Mutating a minibinder against a DUF2185 protein

The binder covers a patch of strands, bordered by loops and short helices, on a DUF2185 domain-containing protein from an unclassified Dechloromonas. This surface mixes nonpolar side chains with acidic and other polar ones.

Target sequence: MTWLFDQAPNCATFVTRGVIESNNPILFVSHDEDDHGWQFHGTLDAQADDARIVCLSHVLEIDPTMRDLADLPHGWVAWRQDENSPWQRELAPPEAYET

Starting binder, 94 residues: MSKTELIRRFGRLFMIASEEEPEVFPSPEALETLGSYLIKAVMEDDPEARESFKRQLASLFRKIKSPELRRQFKELAEEGAADYGVLAILEALR

A model of the two together, with the target as the first chain:
């Protein structure tokens, strides 16, 4: 498999619990501006107790189609209605999420 | 600072450390185990998870060479110590 991400396979990422433990499809991806971190969510709005930390290569084992988002620029998000829908990409909102 | 934000900021420091000094993490499982214990230590106030996180974080911290990364870990631990249930994080970085 060709590795397309500019982060290493052992790079830490955030993933929601449903993706890891319940095989929920990944529906929202964030490539954060602040530290170029990756987030993979099984819902459009993750809660505090949903967070898990896994390496980026583990995410690709769970859902190999995440390679299609390897070129998502930092500061951008991608979302889709369901696992059979095309991704919609957009610039992440610039304001703080916890005001 | 919220508990979720504390976990997010530690995860980001683990990400930076894994990219800049990949030898510091012995395996992908080691990273994921450290993350699991961080989440349990912060979210669940679990004494066993706190001890495991303390040991693994201290081991990681001793291997980090970058002074900037070491400083950022200490600053984050100090901010996290202001919250209930996270004082063990600060002890790990002594």
């Amino acid at each position: 498999m060709t590795w397309l991400f500019d982060q290493a396979p052992n790079c830490a990422t955030f993933v929601t619990r449903g993706v890891i433990e319940s095989n929920n499809p990944i529906l929202f991806v964030s490539h954060d501006e602040d530290d170029h971190g990756w987030q993979f969510h099984g819902t459009l709005d993750a809660q505090a107790d949903d967070a898990r930390i896994v390496c980026l290569s583990h995410v690709l084992e769970i859902d190999p189609t995440m390679r299609d988002l390897a070129d998502l620029p930092h500061g951008w998000v991608a979302w889709r209605q369901d696992e059979n829908s095309p991704w919609q990409r957009e610039l992440a909102p610039p304001e703080a999420y916890e005001t | 600072m919220s508990k979720t934000e504390l976990i997010r900021r530690f995860g980001r420091l683990f990400m930076i450390a894994s990219e800049e000094e990949p030898e510091v993490f012995p395996s992908p499982e080691a990273l994921e185990t450290l993350g699991s214990y961080l989440i349990k230590a912060v979210m669940e106030d679990d004494p066993e998870a706190r001890e495991s996180f303390k040991r693994q974080l201290a081991s990681l911290f001793r291997k980090i060479k970058s002074p900037e990364l070491r400083r950022q870990f200490k600053e984050l631990a100090e901010e996290g110590a202001a919250d209930y249930g996270v004082l063990a994080i600060l002890e790990a970085l002594r």

The binder meets the patch with two helices. Helix 1 lies by target Cys11, Phe14, Ala48 and the acidic Asp32, Asp34 and Asp35, while helix 2 crosses Ala12 and the stretch from Ala48 to His58.

All structures here are computed, and each mutation's effect is inferred from how a prediction rates the interface, with nothing measured. Each candidate is compared with the working design, the best so far. Mutated residues always belong to the binder.

1. Problem: What happens with Ser18 to Leu in helix 1 and Leu38 to Asn in helix 2? Solution: The candidate ranks lower and cannot be placed reliably. Ser18 only grazes target Asn10, Cys11 and Ala12, and Leu38 grazes Ile53. Leucine may crowd the first site, or asparagine may weaken the binder's hydrophobic packing. Both are discarded.

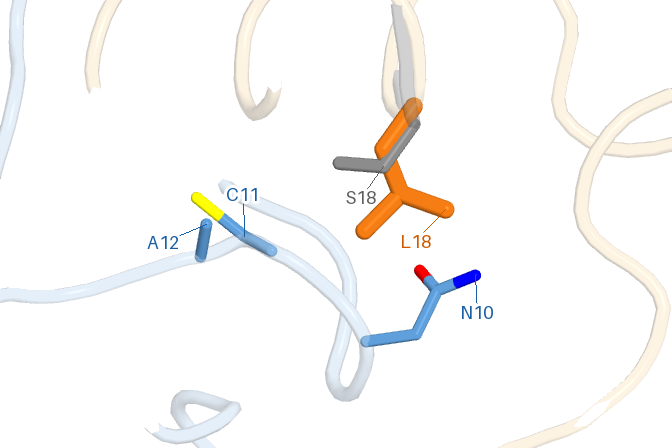
Ser18 to Leu, overlaid on the earlier pose by target Asn10, Cys11 and Ala12, with the old side chain gray, the new orange and the target blue. In every panel, a dashed line is a polar contact in that particular model; the text counts only contacts that most of the models share.

2. Problem: How do Leu31 to Ile and Glu32 to Arg, both in helix 2, fare? Solution: The ranking is about level. Ile31 keeps target Ala12 but loses Cys55. Arg32 still rests against His58, but gives up Val54 and glutamate's hydrogen bonds to His58 and the Cys55 backbone. New contacts from binder Pro26 and Pro28 to target Asn10 may compensate. Neither mutation is kept.

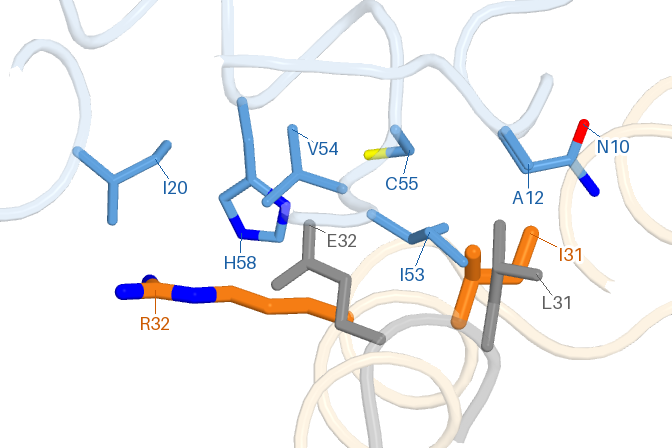
Leu31 to Ile and Glu32 to Arg near target Ala12, Val54, Cys55 and His58.

3. Problem: Does Pro22 to Gly, in the loop between the helices, matter? Solution: The prediction hardly moves. Either residue just brushes target Asn10, which suggests that proline's rigid ring adds little to the interface. Pro22 stays.

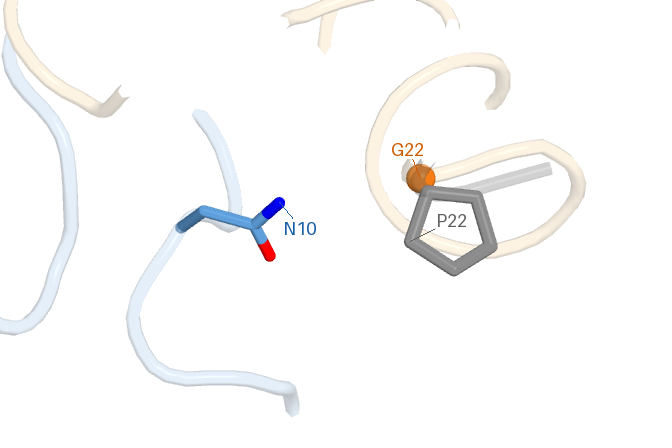
Pro22 to Gly beside target Asn10.

4. Problem: What follows from Phe14 to Asn in helix 1 with Glu32 to Asp? Solution: The candidate comes out behind, its position on the target uncertain. Aspartate keeps the charge but may be too short for glutamate's bonds to target Cys55 and His58. Binder Phe14 scarcely meets target Ala12, though its ring could support the fold. Both are dropped.

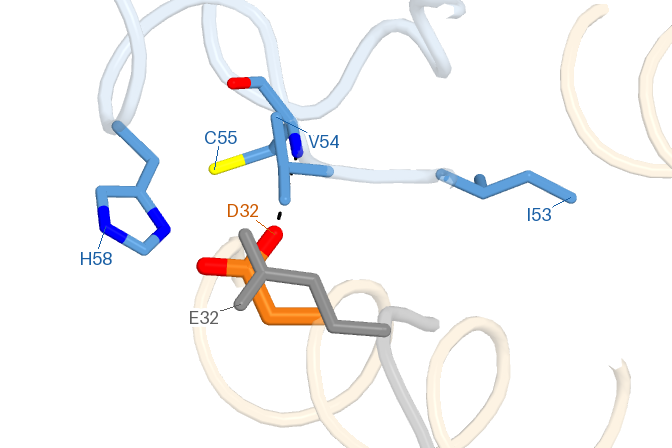
Glu32 to Asp near target Val54, Cys55 and His58.

5. Problem: What do Glu19 to Arg in helix 1 and Gly35 to Ala in helix 2 do? Solution: Together they are predicted to boost binding. Glu19 merely skims target Gln7 and Ala8, whereas Arg19 hydrogen-bonds to the Asp35 backbone. Alanine's methyl settles against target Ile53, which glycine hardly reaches, and binder Glu32 gains packing against Cys55. Either mutation could be responsible, and both enter the working design.

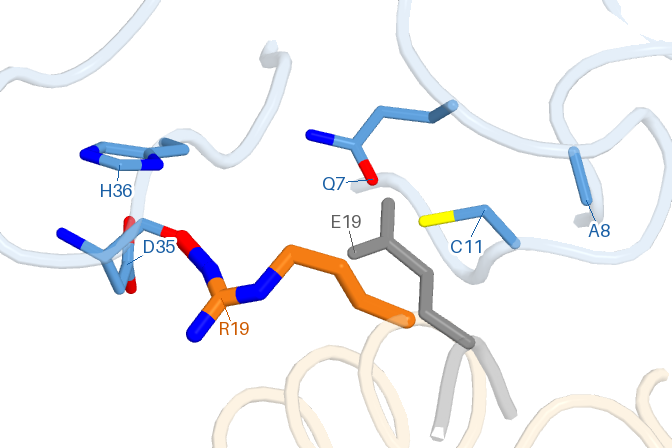
Glu19 to Arg among target Gln7, Ala8 and Asp35.

6. Problem: How does Phe14 to Tyr with Glu32 to Gln compare? Solution: It ranks lower, and the binder sits differently. Gln32 leaves target Val54, Cys55 and His58 to lie against Arg52 and bond to the Ile53 backbone, while Tyr14 makes no lasting contact. Even similar side chains can accompany a shifted pose. The working design stands.

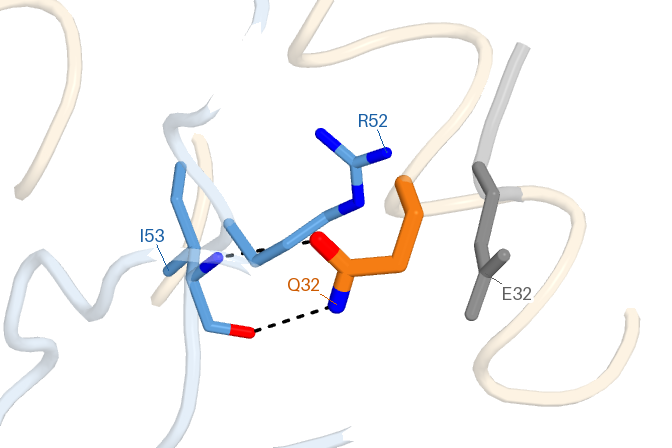
Glu32 to Gln, with the binders superimposed, near target Arg52 and Ile53.

7. Problem: What comes of Pro28 to Glu in helix 2 with Glu32 to Lys? Solution: Predicted binding diminishes sharply, and no dependable pose emerges. Pro28 had rested on target Cys55, and lysine cannot accept hydrogen bonds as Glu32 does. Yet arginine at 32 was tolerated in candidate 2, so positive charge alone is a poor explanation. Neither is retained.

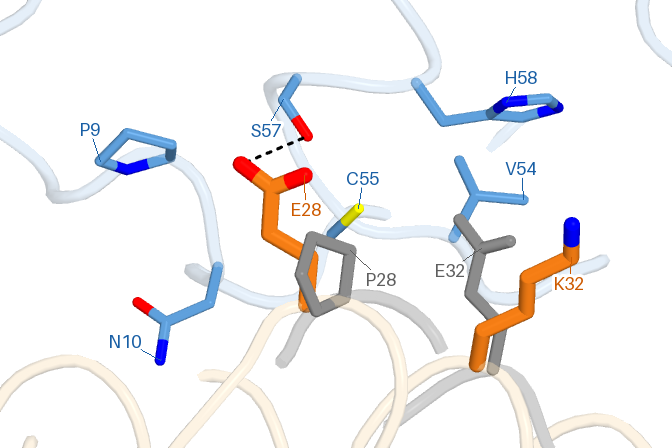
Pro28 to Glu and Glu32 to Lys near target Asn10, Cys55 and His58.

8. Problem: What about Arg8 to Lys in helix 1 with Leu38 to Asp? Solution: The candidate falls far behind in the prediction, with no settled placement. In the working design, Arg8 only skirts target Phe14, Ala48 and Ala51, and Leu38 skirts Ile53, so lost contacts explain little. A charge at a hydrophobic position may disturb the fold. Both are rejected.

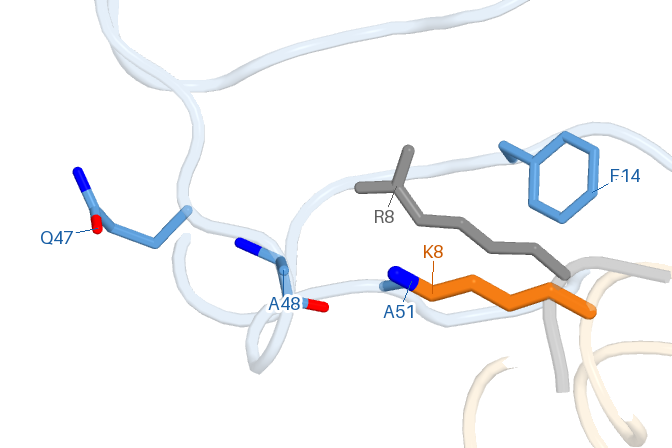
Arg8 to Lys, overlaid on the earlier pose by target Phe14, Ala48 and Ala51.

9. Problem: How do Pro28 to Tyr and Leu31 to Phe fare? Solution: They rank far lower, leaving the binding mode unresolved. Both original residues lie against target Cys55, and Leu31 also meets Ala12. Rigid aromatic rings may not fit over these small side chains. The working design is unchanged.

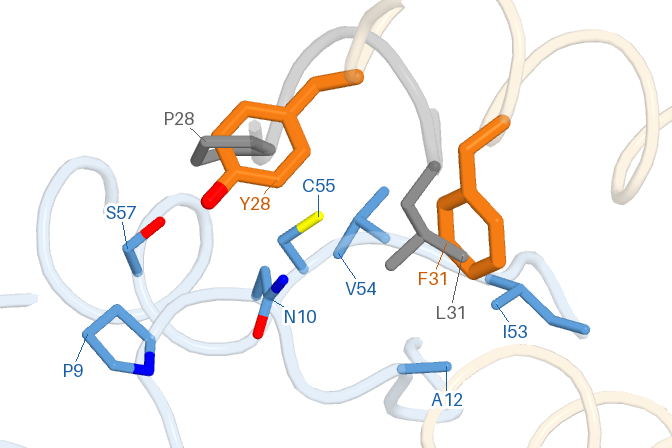
Pro28 to Tyr and Leu31 to Phe around target Ala12 and Cys55.

10. Problem: What results from Phe14 to Leu with Ser18 to Leu? Solution: The pair is predicted to diminish binding, and the pose is doubtful. Ser18 now hydrogen-bonds to the target's Ala12 backbone, which leucine's side chain cannot do. Removing the binder's Phe14 ring may also contribute. Both are set aside.

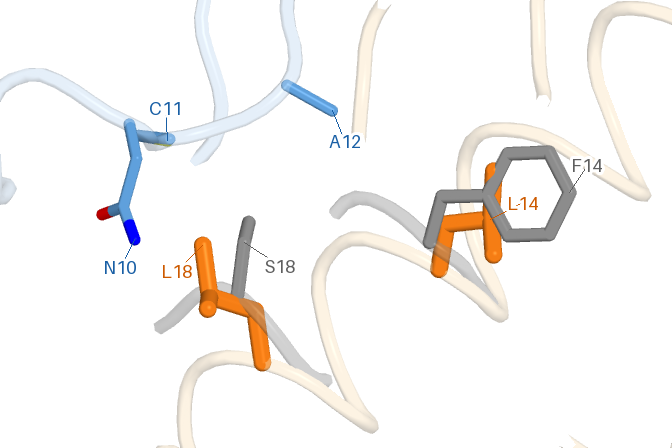
Ser18 to Leu and Phe14 to Leu by target Asn10, Cys11 and Ala12.

11. Problem: What does Pro28 to Arg do alone? Solution: It comes out ahead. Arginine keeps proline's contact with target Cys55, lies along His58 and hydrogen-bonds to it, and forms a salt bridge with Glu61. Its length and charge appear well suited to that helix. Elsewhere, binder Arg12 regains a salt bridge with Asp34, while Glu32 loses its packing against Cys55. Arg28 is carried forward.

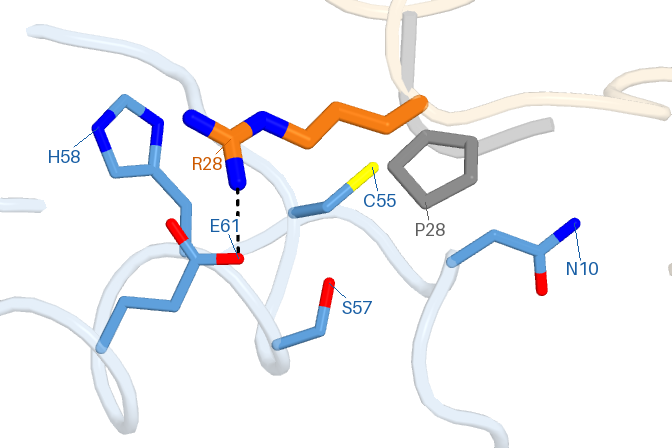
Pro28 to Arg beside target Cys55, His58 and Glu61.

12. Problem: How does Ser18 to Lys with Arg28 to Asn rank? Solution: Far lower, with no trustworthy pose. Short, neutral asparagine cannot replace the salt bridge to target Glu61, and lysine may be too long where serine bonds to the Ala12 backbone. Neither is adopted.

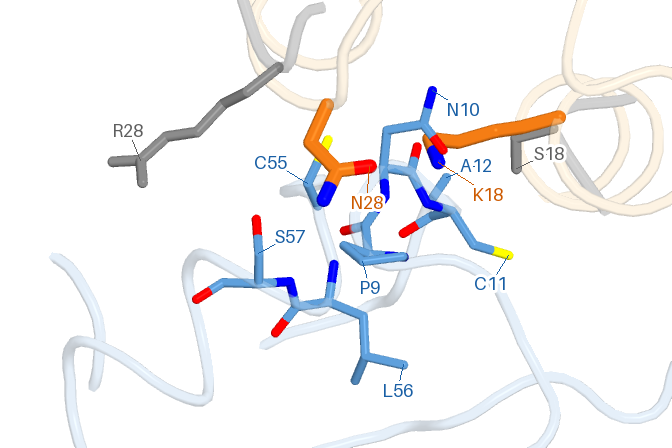
Arg28 to Asn and Ser18 to Lys, overlaid on the earlier pose near target Asn10, Ala12 and Cys55.

13. Problem: What is the effect of Glu5 to Gln and Arg19 to Asn in helix 1? Solution: The candidate ranks higher, though the contacts do not show why. Position 5 has no persistent target contact either way. Asn19 gives up the bond to the target's Asp35 backbone and only brushes Gln7, Cys11, Asp35 and His36, so that bond appears dispensable. Both mutations are kept.

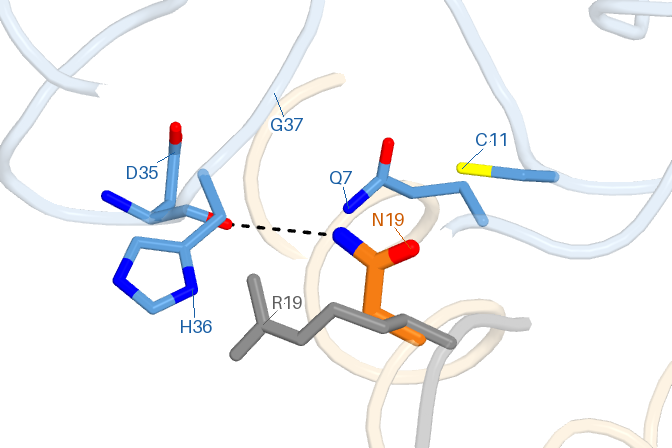
Arg19 to Asn near target Gln7, Cys11, Asp35 and His36.

14. Problem: What happens with Phe14 to Trp and, in the loop, Phe25 to Thr? Solution: The candidate comes out well behind. Tryptophan presses more fully against target Ala12 and Ile53, but position 25 loses its backbone hydrogen bond to Asn10, and Ser18 loses its bond to Ala12. A larger ring or an altered loop may displace these polar groups. Both phenylalanines stay.

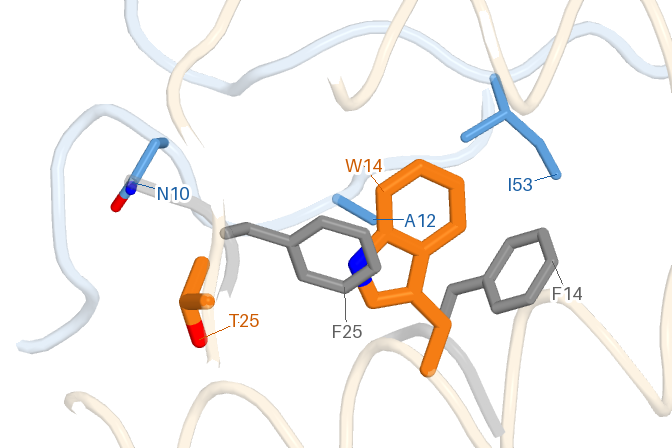
Phe14 to Trp and Phe25 to Thr by target Asn10, Ala12 and Ile53.

15. Problem: How do Ile7 to Val and Met15 to Gln in helix 1 fare? Solution: The prediction puts them ahead. Like methionine, glutamine lies against target Ala12 and Phe14. It loses Gly37, but its amide hydrogen-bonds to the backbones of Ala12 and Trp38. Position 7 only grazes Ile53 either way, making Gln15 the likelier cause, although it is not tested alone. Both join the working design.

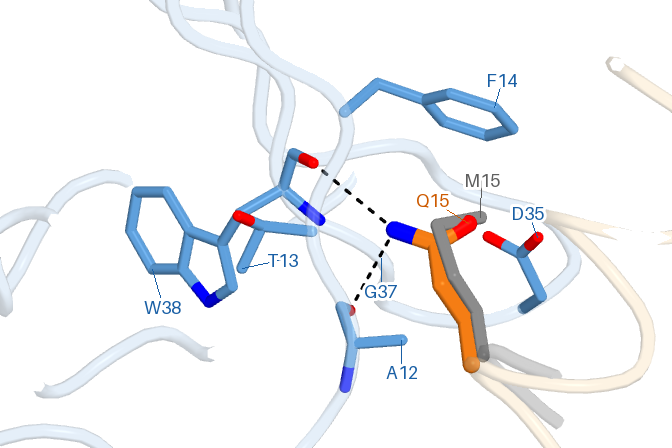
Met15 to Gln among target Ala12, Phe14, Gly37 and Trp38.

16. Problem: What follows from Arg8 to Lys with Glu44 to Ala in helix 2? Solution: The candidate ranks far lower, for reasons the contacts leave unclear. Arg8 lightly touches target Phe14 and Gln39, Lys8 does the same with Phe14 and Ala48, and position 44 holds no stable contact. Lys8 also appears in candidate 8, making it suspect without isolating it. Neither is kept.

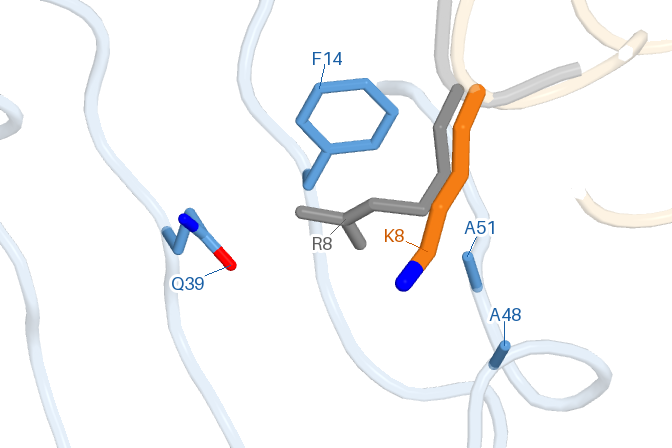
Arg8 to Lys near target Phe14, Gln39, Ala48 and Ala51.

The best design is candidate 15, which carries Gln5, Val7, Gln15, Asn19, Arg28 and Ala35. It ranks far higher than the start, and its interface is predicted with confidence.

Final binder: MSKTQLVRRFGRLFQIASNEEPEVFPSREALETLASYLIKAVMEDDPEARESFKRQLASLFRKIKSPELRRQFKELAEEGAADYGVLAILEALR

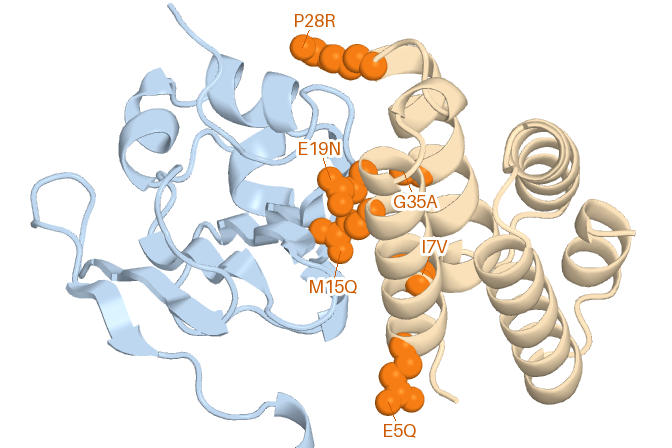
The final complex, with the target pale blue, the binder pale orange and side chains that differ from the start as orange spheres.

Against this target, the predictions favor compact nonpolar contacts surrounded by hydrogen bonds and salt bridges. Binder Leu31 covers target Ala12 and Cys55, Ala35 meets Ile53, Ile39 rests on Arg52, and Thr4 and Ile16 add packing at Ala48 and Asp35 respectively. The target's exposed backbone suits polar partners: an amide at binder position 15 for Ala12 and Trp38, a small hydroxyl at 18 for Ala12, and glutamate at 32 for Cys55, with a further bond to the His58 side chain. The binder's Phe25 backbone holds target Asn10. Long, positive side chains suit the acidic edges, with Arg12 at target Asp34 and Asp35, and Arg28, the only gain traced to a single mutation, at Glu61.

The predictions disfavor larger residues at binder position 18, aromatic rings at 28 and 31, polar residues at 38, lysine at 8, Asp, Gln or Lys at 32, and replacing Phe14 or Phe25. These warnings all come from paired mutations, so the blame on any one position remains an inference.